# Nanobody variants against an Asgard GTP-binding protein

The starting design is a 124-residue nanobody (VHH) set against one face of a GTP-binding protein from the Asgard group, possibly a single domain of a larger protein. All structures and outcomes here are computed predictions, not measurements.

Target sequence: MSVFGTVKIVLLGDSATGKTTLKRSFMGLHLEEVYMSTLGVDLASHKHVDEDIEITFQIWDLGGQTEYKKLRKKQYVGSEGGLLVFDKSRPETFASLSNWLNEVNSSLKNRIPVYILGNKDDLMEEQQNMLLDTQARSFLNENKGRYEYLDLIDYYSTCALTGSNVNDAFLDLGRIIMRKKSDAMKI

Starting nanobody: QVQLVESGGGLVQAGGSLRLSCAASRRTDGIKAMAWFRQAPGKEREFVAKIFWRSGYTTYGDSVKGRFTISRDKGKNTVYLQMDSLKPEDTAVYYCAASTGLFVTRLEEDYDYWGQGTQVTVSS

Folding the sequences together gives this model.
Amino acid sequence: MSVFGTVKIVLLGDSATGKTTLKRSFMGLHLEEVYMSTLGVDLASHKHVDEDIEITFQIWDLGGQTEYKKLRKKQYVGSEGGLLVFDKSRPETFASLSNWLNEVNSSLKNRIPVYILGNKDDLMEEQQNMLLDTQARSFLNENKGRYEYLDLIDYYSTCALTGSNVNDAFLDLGRIIMRKKSDAMKI
Amino acid sequence: QVQLVESGGGLVQAGGSLRLSCAASRRTDGIKAMAWFRQAPGKEREFVAKIFWRSGYTTYGDSVKGRFTISRDKGKNTVYLQMDSLKPEDTAVYYCAASTGLFVTRLEEDYDYWGQGTQVTVSS
Repeated sequence: MSVFGTVKIVLLGDSATGKTTLKRSFMGLHLEEVYMSTLGVDLASHKHVDEDIEITFQIWDLGGQTEYKKLRKKQYVGSEGGLLVFDKSRPETFASLSNWLNEVNSSLKNRIPVYILGNKDDLMEEQQNMLLDTQARSFLNENKGRYEYLDLIDYYSTCALTGSNVNDAFLDLGRIIMRKKSDAMKI
Repeated sequence: QVQLVESGGGLVQAGGSLRLSCAASRRTDGIKAMAWFRQAPGKEREFVAKIFWRSGYTTYGDSVKGRFTISRDKGKNTVYLQMDSLKPEDTAVYYCAASTGLFVTRLEEDYDYWGQGTQVTVSS
């Protein structure tokens, strides 16, 4: 029996954290060697078929700069999940995570799952990677239950350029959204 | 009604290898994914690896990626965990888990059936 569904997800995070490259890596597209800032909104659609599931991902890649805040808030409405990205090589992007969560939460009316991604793990030495992963998981745990409209689900360390953990992050988010939809229809 | 029985645990020196097995009793046509979790003393249960039964698609926890390999033998209704380059930090009770749901991630609540666990101890 095949299950079909469409999931709308938003990519969040400071400029040049690799949101667009993560999206392209998931879609199997050609990747630039240099991370670039997204101007405004970049919408993509990608279909994943696995087991007896077909999930169409509608991916809103939102520009991270301050001047796009109003545009971003328009796109949060109707979002069903989020990927919140920071750059492991740039500590200020990790420090910004609370601001992003506040912005998204203030714009929602329904609870959505959110994953946190620590991107560019290829730029970090193993010990630094492990420390940042621990800090990110602590941040996740400390903020669970803090937001009325955000379920902080899990953390992935990613490298958009090599594809490390990229598919797992998108697919697990998509599966949680689909489970939520499936459970609601059974009731 | 699925029962999961783990085997293959034991004591091994750091750098060594160990292979765990988990046999499902029957009716695996309803099982969509199988996984290994582990729990060290005083810690929360941790995702290790999962495999989707039909496709063979695998996912690994960050701490074991590159060292552990999950596989399955459909004919024997069995999933395996090959553990190489073992470290003292890998010491834990390893649990086999199975899900009949299609929307399986690495969260514990996604899994419907659990084995009793097998102890793996890695000495330094």

Numbering runs sequentially along each chain and follows no antibody scheme.

The nanobody's CDR3 lies along a target helix, with Phe103 against the target's Ile53, Arg175, Met178 and Arg179, and Thr105 against Asp172 and Ile176. Its Lys50, in CDR2, forms a salt bridge with target Asp172, and its Asp110, in CDR3, forms another with target Arg179. CDR2 also reaches the target's Asp168 and the acidic stretch from Asp50 to Asp52, while framework residues Asp62 and Lys65 hydrogen-bond to target Asn165.

Every swap is made in the nanobody, and each variant is built on and compared with the best design so far.

## 1. Val104→Gln

With Val104→Gln in CDR3, the variant scores below the starting design. Valine only grazes target Asp172 and Arg175, and the longer, polar glutamine does no more. The binder's Arg54 gains a backbone hydrogen bond to target Glu51 and its Phe103 reaches Ser182, so the contacts do not explain the drop.

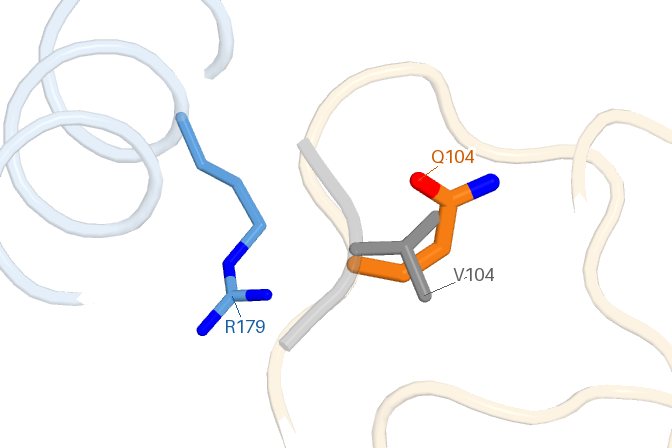
Val104→Gln near target Arg179, with the old side chain in gray, the new one in orange and target residues in blue. The close-ups each come from a single predicted structure, whose polar contacts are dashed; the description keeps to bonds found in a majority of the models.

## 2. Val104→Met

Val104→Met is predicted to bind more weakly than the starting design. Methionine brushes target Arg175 and loses the faint contact with Asp172, although the binder's Phe103 again reaches Ser182. Since polar and hydrophobic replacements both fall short, compact valine may simply suit the loop's shape.

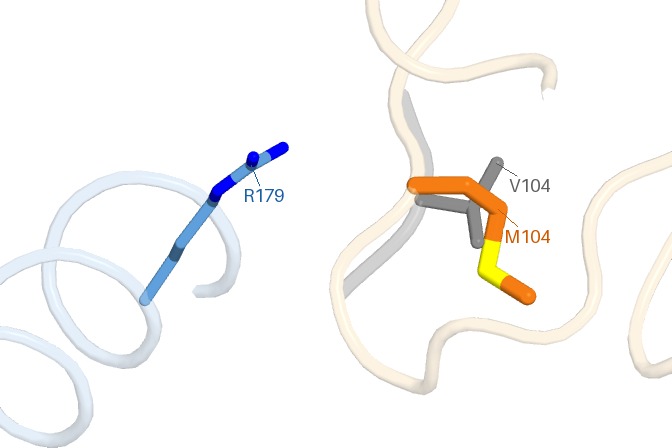
Val104→Met beside target Arg179.

## 3. Thr105→Gly

Thr105→Gly, in CDR3, scores far below the starting design. Threonine rests against Asp172 and Ile176 on the target helix, and with glycine the nanobody has no reliable predicted placement. Removing the side chain probably costs that close fit and may also loosen the loop.

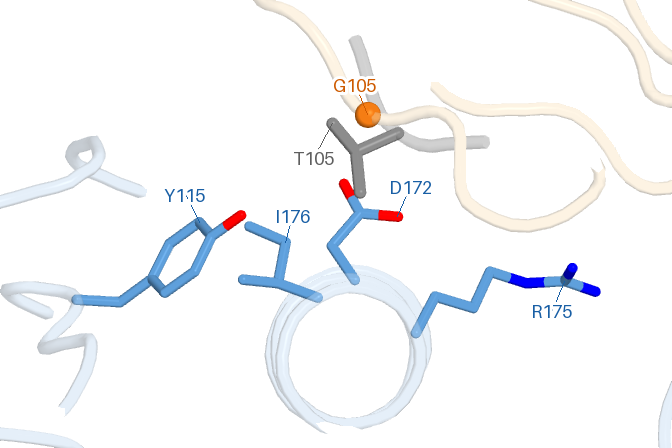
Thr105→Gly with target Tyr115, Asp172, Arg175 and Ile176.

## 4. Lys50→Glu

The CDR2 swap Lys50→Glu is predicted to bind far more weakly. Lysine pairs with target Asp172 while sitting near the like charge of Arg175. Glutamate could in principle favor that arginine, but the model finds no convincing arrangement of the complex. The likely cause is that attraction to Asp172 becomes repulsion.

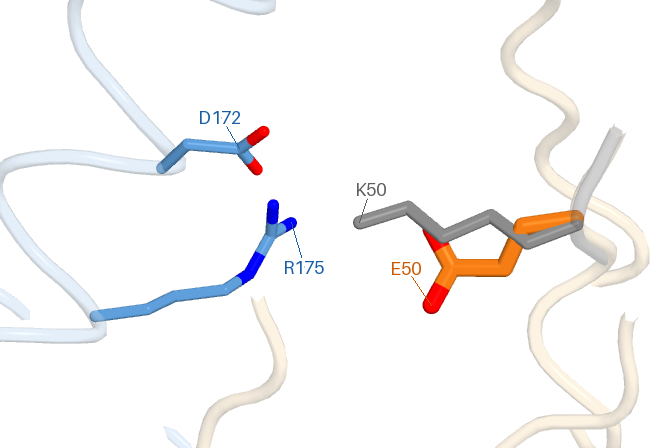
Lys50→Glu, laid onto the earlier design's pose, with target Asp172 and Arg175.

## 5. Arg106→Met

Arg106→Met in CDR3 puts the variant far below the starting design. Arginine forms a salt bridge with target Asp154, hydrogen-bonds to the Tyr155 backbone and leans on Tyr156. With methionine, the binding position becomes uncertain. It offers a long side chain without the charge or hydrogen-bond donors, which suggests that those matter here.

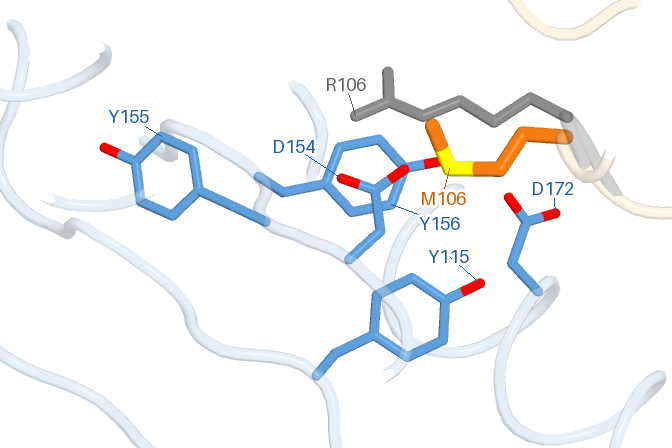
Arg106→Met among target Tyr115, Asp154, Tyr155, Tyr156 and Asp172.

## 6. Leu107→Ile

Leu107→Ile, also in CDR3, scores below the starting design, which remains the best so far. Leucine lightly touches target Ile153 and Ile176. Isoleucine sits more firmly on Ile153, and the binder's Arg106 adds a hydrogen bond to Tyr156. These apparent gains leave the decline unexplained.

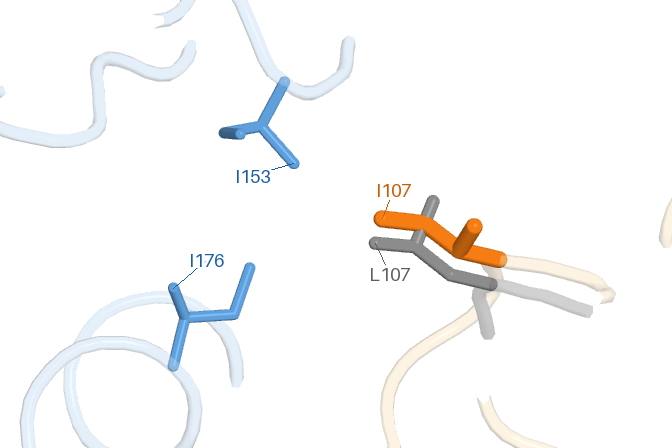
Leu107→Ile next to target Ile153 and Ile176.

## 7. Phe52→Met + Leu102→Ile

Phe52→Met in CDR2 + Leu102→Ile in CDR3 is predicted to bind more tightly, and both swaps are carried forward. Methionine gives up phenylalanine's contact with target Arg175 and finds no lasting partner. Isoleucine keeps leucine's contacts with target Val3 and Asp52 but loses Ile53 in this model.

Elsewhere, the binder's Arg54 settles against target Glu51 and its Phe103 extends to Ser182. The loops may seat slightly differently, but neither swap can be credited alone.

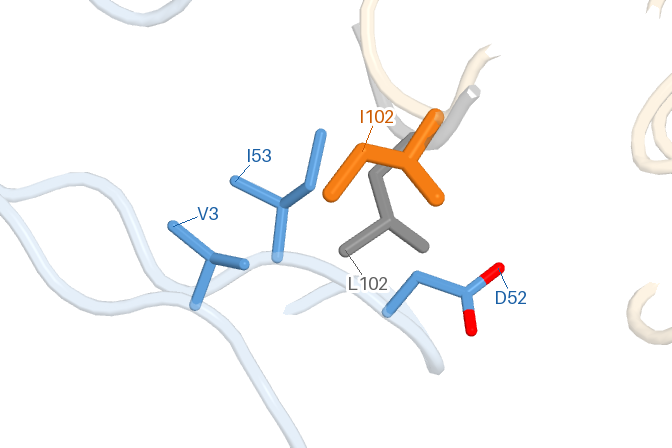
Leu102→Ile with target Val3, Asp52 and Ile53.

## 8. Thr105→Ile

The Thr105→Ile variant scores below the best design so far. Isoleucine meets the same target residues as threonine does in this background: Asp172, Arg175 and Ile176. The binder's Leu107 loses its contact with Ile153, while Arg106 gains a hydrogen bond to Tyr156. A bulkier side chain with no hydroxyl may fit less well beside the charged helix residues.

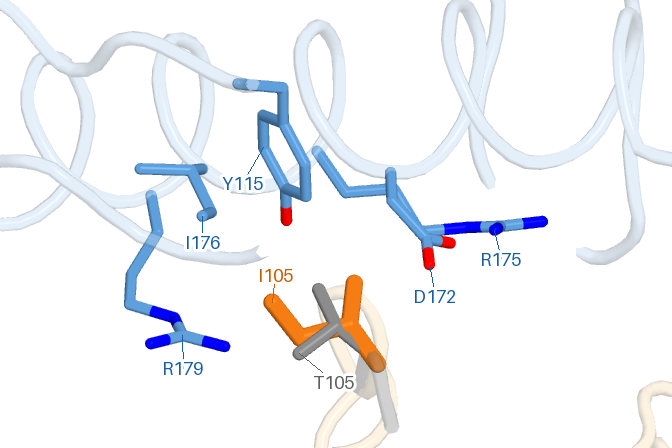
Thr105→Ile against target Tyr115, Asp172, Arg175, Ile176 and Arg179.

## 9. Ile102→Leu + Phe103→Ser

For Ile102→Leu + Phe103→Ser, predicted binding is far weaker. Before the swaps, the phenylalanine ring spans target Val3, Ile53, Arg175, Met178, Arg179 and Ser182, and afterward the nanobody cannot be placed with confidence. Leucine at 102 was accommodated in the starting design, so the likelier cause is serine, which is too small and polar to cover that patch.

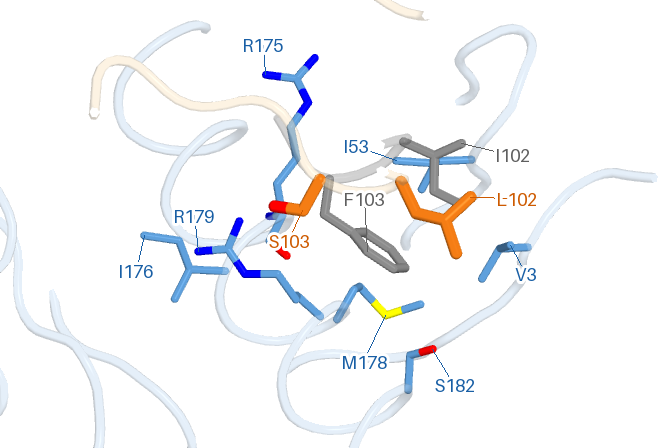
Ile102→Leu + Phe103→Ser, laid onto the earlier design's pose, with target residues including Ile53, Arg175, Met178 and Arg179.

## 10. Val104→Ile + Leu107→Met

Together, Val104→Ile + Leu107→Met score below the best design so far. Isoleucine, like valine, only skims target Asp172 and Arg175. Methionine keeps leucine's contact with target Ile153 and adds Ile176. The extra hydrophobic contact brings no net benefit, and the cost cannot be assigned to either swap.

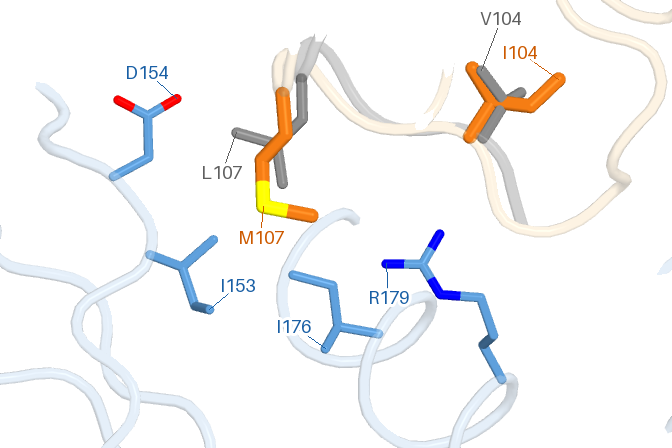
Val104→Ile + Leu107→Met with target Ile153, Asp154, Ile176 and Arg179.

## 11. Thr59→Ser

Thr59→Ser in CDR2 scores above the best design so far and is kept. Threonine merely rests against target Asp168, whereas serine hydrogen-bonds to it. Losing the methyl group may let the hydroxyl turn toward the carboxylate.

Nearby contacts shift too. The binder's Asp62 meets target Ser157, and its Lys65 hydrogen-bonds to Ser164. Its Arg106 gives up the bonds to Asp154 and Tyr155, leaves the like-charged Arg137 and hydrogen-bonds to Asn165, so this arginine can evidently change partners.

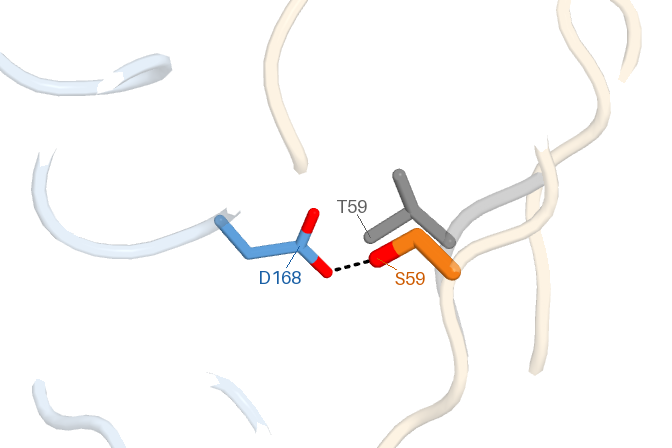
Thr59→Ser beside target Asp168.

## 12. Ile102→Gln + Val104→His

Ile102→Gln + Val104→His is predicted to bind far more weakly. In the best design so far, isoleucine lies against target Val3, Asp52 and Ile53, and valine sits at the fringe of Asp172 and Arg175. The variant yields no dependable model of the complex. Lost hydrophobic contact at 102, a bulky ring at 104, or both could be responsible.

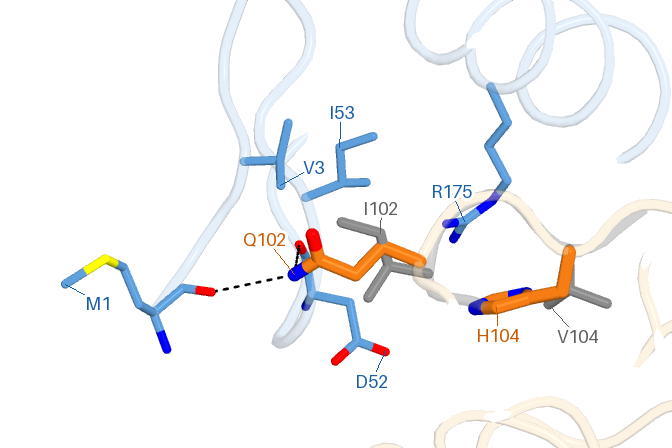
Ile102→Gln + Val104→His with target Met1, Val3, Asp52, Ile53 and Arg175.

## 13. Tyr57→Asn + Ile102→Leu

Tyr57→Asn in CDR2 + Ile102→Leu scores about level with the best design so far and is not kept. Tyrosine's hydrogen bond to target Asp168 gives way to one from asparagine to Asp50, and leucine covers the same Val3, Asp52 and Ile53 as isoleucine. The binder's Ser55 gains a hydrogen bond to target Asp52, while Arg54 loses a salt bridge with Glu51. These exchanges may roughly cancel.

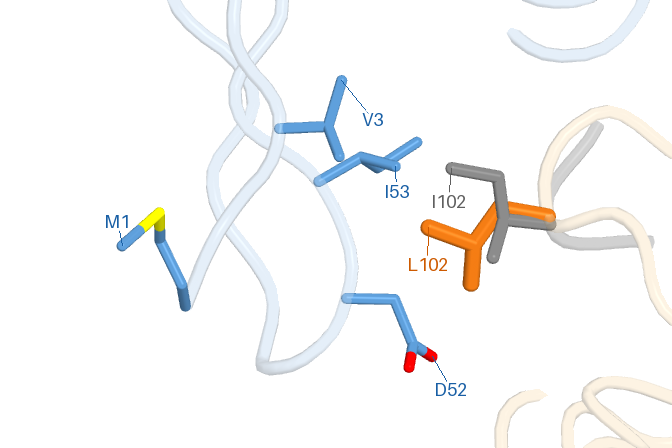
Ile102→Leu against target Met1, Val3, Asp52 and Ile53.

## 14. Ile102→His + Phe103→Tyr

Ile102→His + Phe103→Tyr leaves predicted binding essentially unchanged, and the pair is not carried forward. Histidine retains only a light touch on target Ile53. Tyrosine preserves phenylalanine's contacts with Ile53, Arg175, Met178 and Arg179, including the backbone hydrogen bond, though not with Ser182.

In CDR2, Met52 and Ser55 engage target Asp52, while Arg54 lets go of Glu51. With an aromatic ring at 103, the interface appears able to absorb thinner contact at 102.

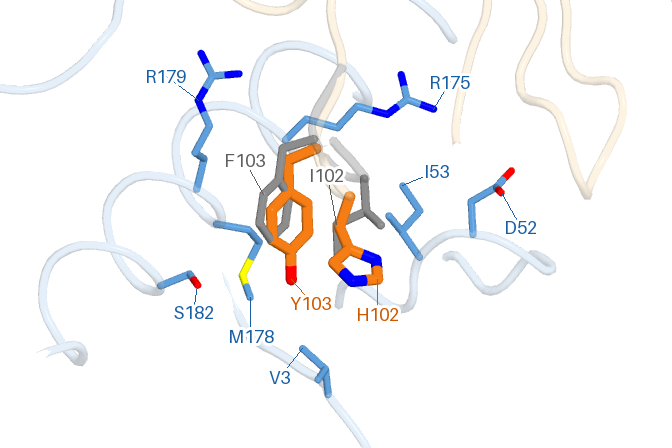
Ile102→His + Phe103→Tyr with target residues including Val3, Ile53, Arg175, Met178 and Arg179.

## 15. Arg54→Ser + Thr105→Ser

The variant with Arg54→Ser + Thr105→Ser scores below the best design so far. In CDR2, serine cannot replace arginine's salt bridge with target Glu51 and only brushes Glu51 and Asp52. In CDR3, serine keeps target Asp172 but loses Arg175 and Ile176. Either shortening could explain the result, and new CDR2 contacts with target Asp50, Leu171 and Arg175 do not compensate.

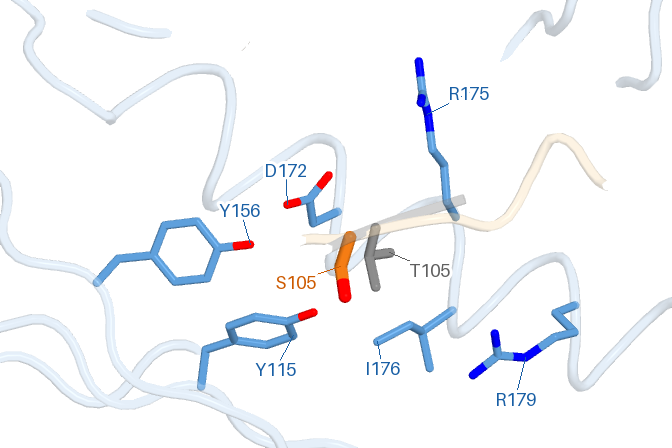
Thr105→Ser with target residues including Asp172, Arg175 and Ile176.

## 16. Phe103→Arg + Leu107→Ile

With Phe103→Arg + Leu107→Ile, the nanobody scores far below the best design so far. No trustworthy binding geometry emerges, so the new contacts are unknown. Arginine would bring positive charge to the ring's site beside target Arg175 and Arg179. Isoleucine at 107, next to target Ile153, caused a smaller drop alone in an earlier background, which points to arginine as the main cause.

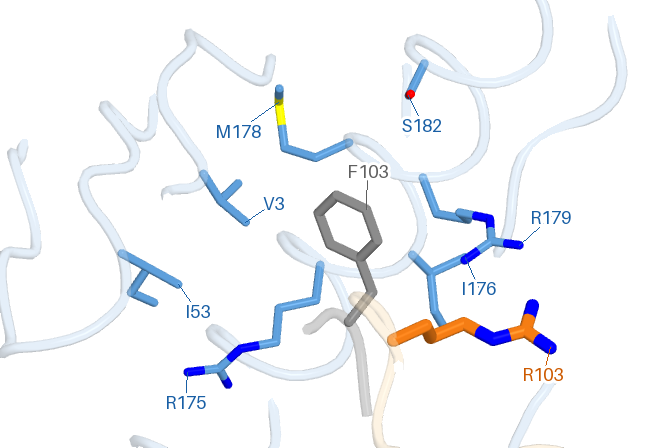
Phe103→Arg with target residues including Ile53, Arg175, Met178 and Arg179.

## 17. Gly101→Ser

Gly101→Ser in CDR3 is predicted to bind more tightly and becomes the best design so far. Neither residue makes sustained contact with the target. The binder's Ser55 gains contact with target Asp50 and its Tyr57 with Leu171, while a few contacts disappear, including the salt bridge from Arg54 to target Glu51. The contacts give no clear explanation, though serine may restrain the loop just ahead of Ile102 and Phe103.

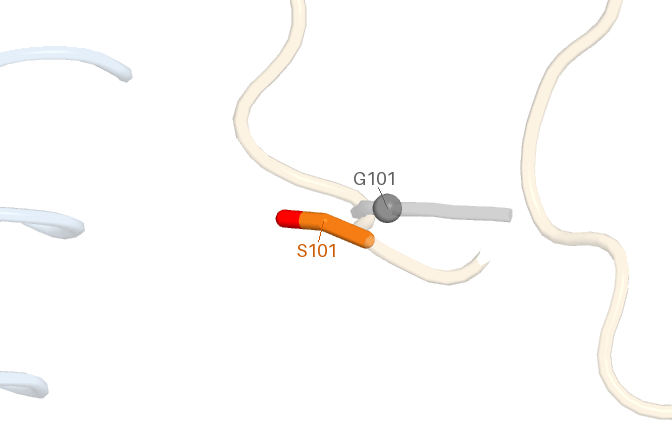
Gly101→Ser, with no target residue close enough to be drawn.

## 18. Ser55→Lys + Ile102→Lys

Ser55→Lys in CDR2 + Ile102→Lys scores below the best design so far. Position 55 trades contact with target Asp50 for contact and a backbone hydrogen bond with Glu51. Lys102 still lies along target Val3, Asp52 and Ile53, and adds a hydrogen bond to the Met1 backbone.

Although the patch is acidic, neither new lysine forms a salt bridge, and only the binder's existing Lys32 gains one, with Asp52. Meanwhile its Tyr57 loses both target Asp168 and Leu171, which may outweigh the gains.

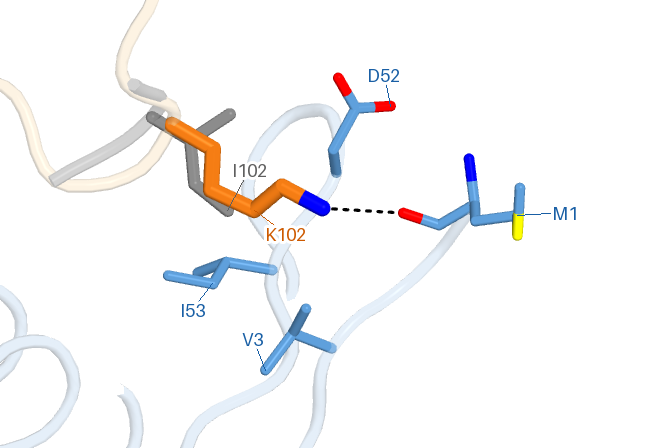
Ile102→Lys with target Met1, Val3, Asp52 and Ile53.

## The final design

The best design overall is variant 17, carrying Phe52→Met + Thr59→Ser + Gly101→Ser + Leu102→Ile. It scores far above the starting design, and its interface is predicted with confidence.

Final nanobody: QVQLVESGGGLVQAGGSLRLSCAASRRTDGIKAMAWFRQAPGKEREFVAKIMWRSGYTSYGDSVKGRFTISRDKGKNTVYLQMDSLKPEDTAVYYCAASTSIFVTRLEEDYDYWGQGTQVTVSS

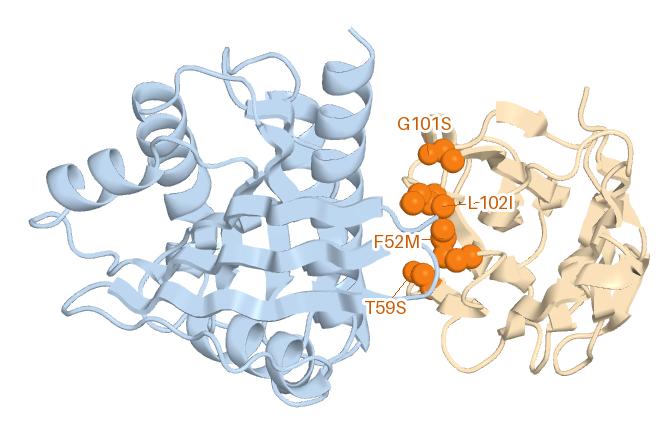
The whole final complex, with the target in pale blue, the nanobody in pale orange and the side chains that differ from the start as orange spheres.

## What the target wants from a binder

The predictions favor an aromatic ring at binder position 103, covering target Ile53, Met178 and the side chains of Arg175 and Arg179. Phenylalanine serves, and tyrosine is tolerated in the one pairing tried. Beside it, isoleucine or leucine at 102 suits target Val3 and Ile53, though this position appears less strict. Threonine at 105 fits against target Asp172 and Ile176 better than glycine or isoleucine.

Around this core, the predictions favor complementary charges and hydroxyl groups. In the final model, the binder's Lys50 pairs with target Asp172, Arg106 with Asp168 and Asp110 with Arg179, although Asp110 was never varied. Its Ser59 and Tyr57 also hydrogen-bond to target Asp168. Serine is preferred to glycine at 101, perhaps for loop shape.

The swaps to avoid on this evidence are those that reverse the charge at 50, remove it at 106, strip the side chain at 105 or lose the ring at 103. Val104 and Leu107 are best left in place, as no variant replacing either holds its predicted binding, even when it gains contacts.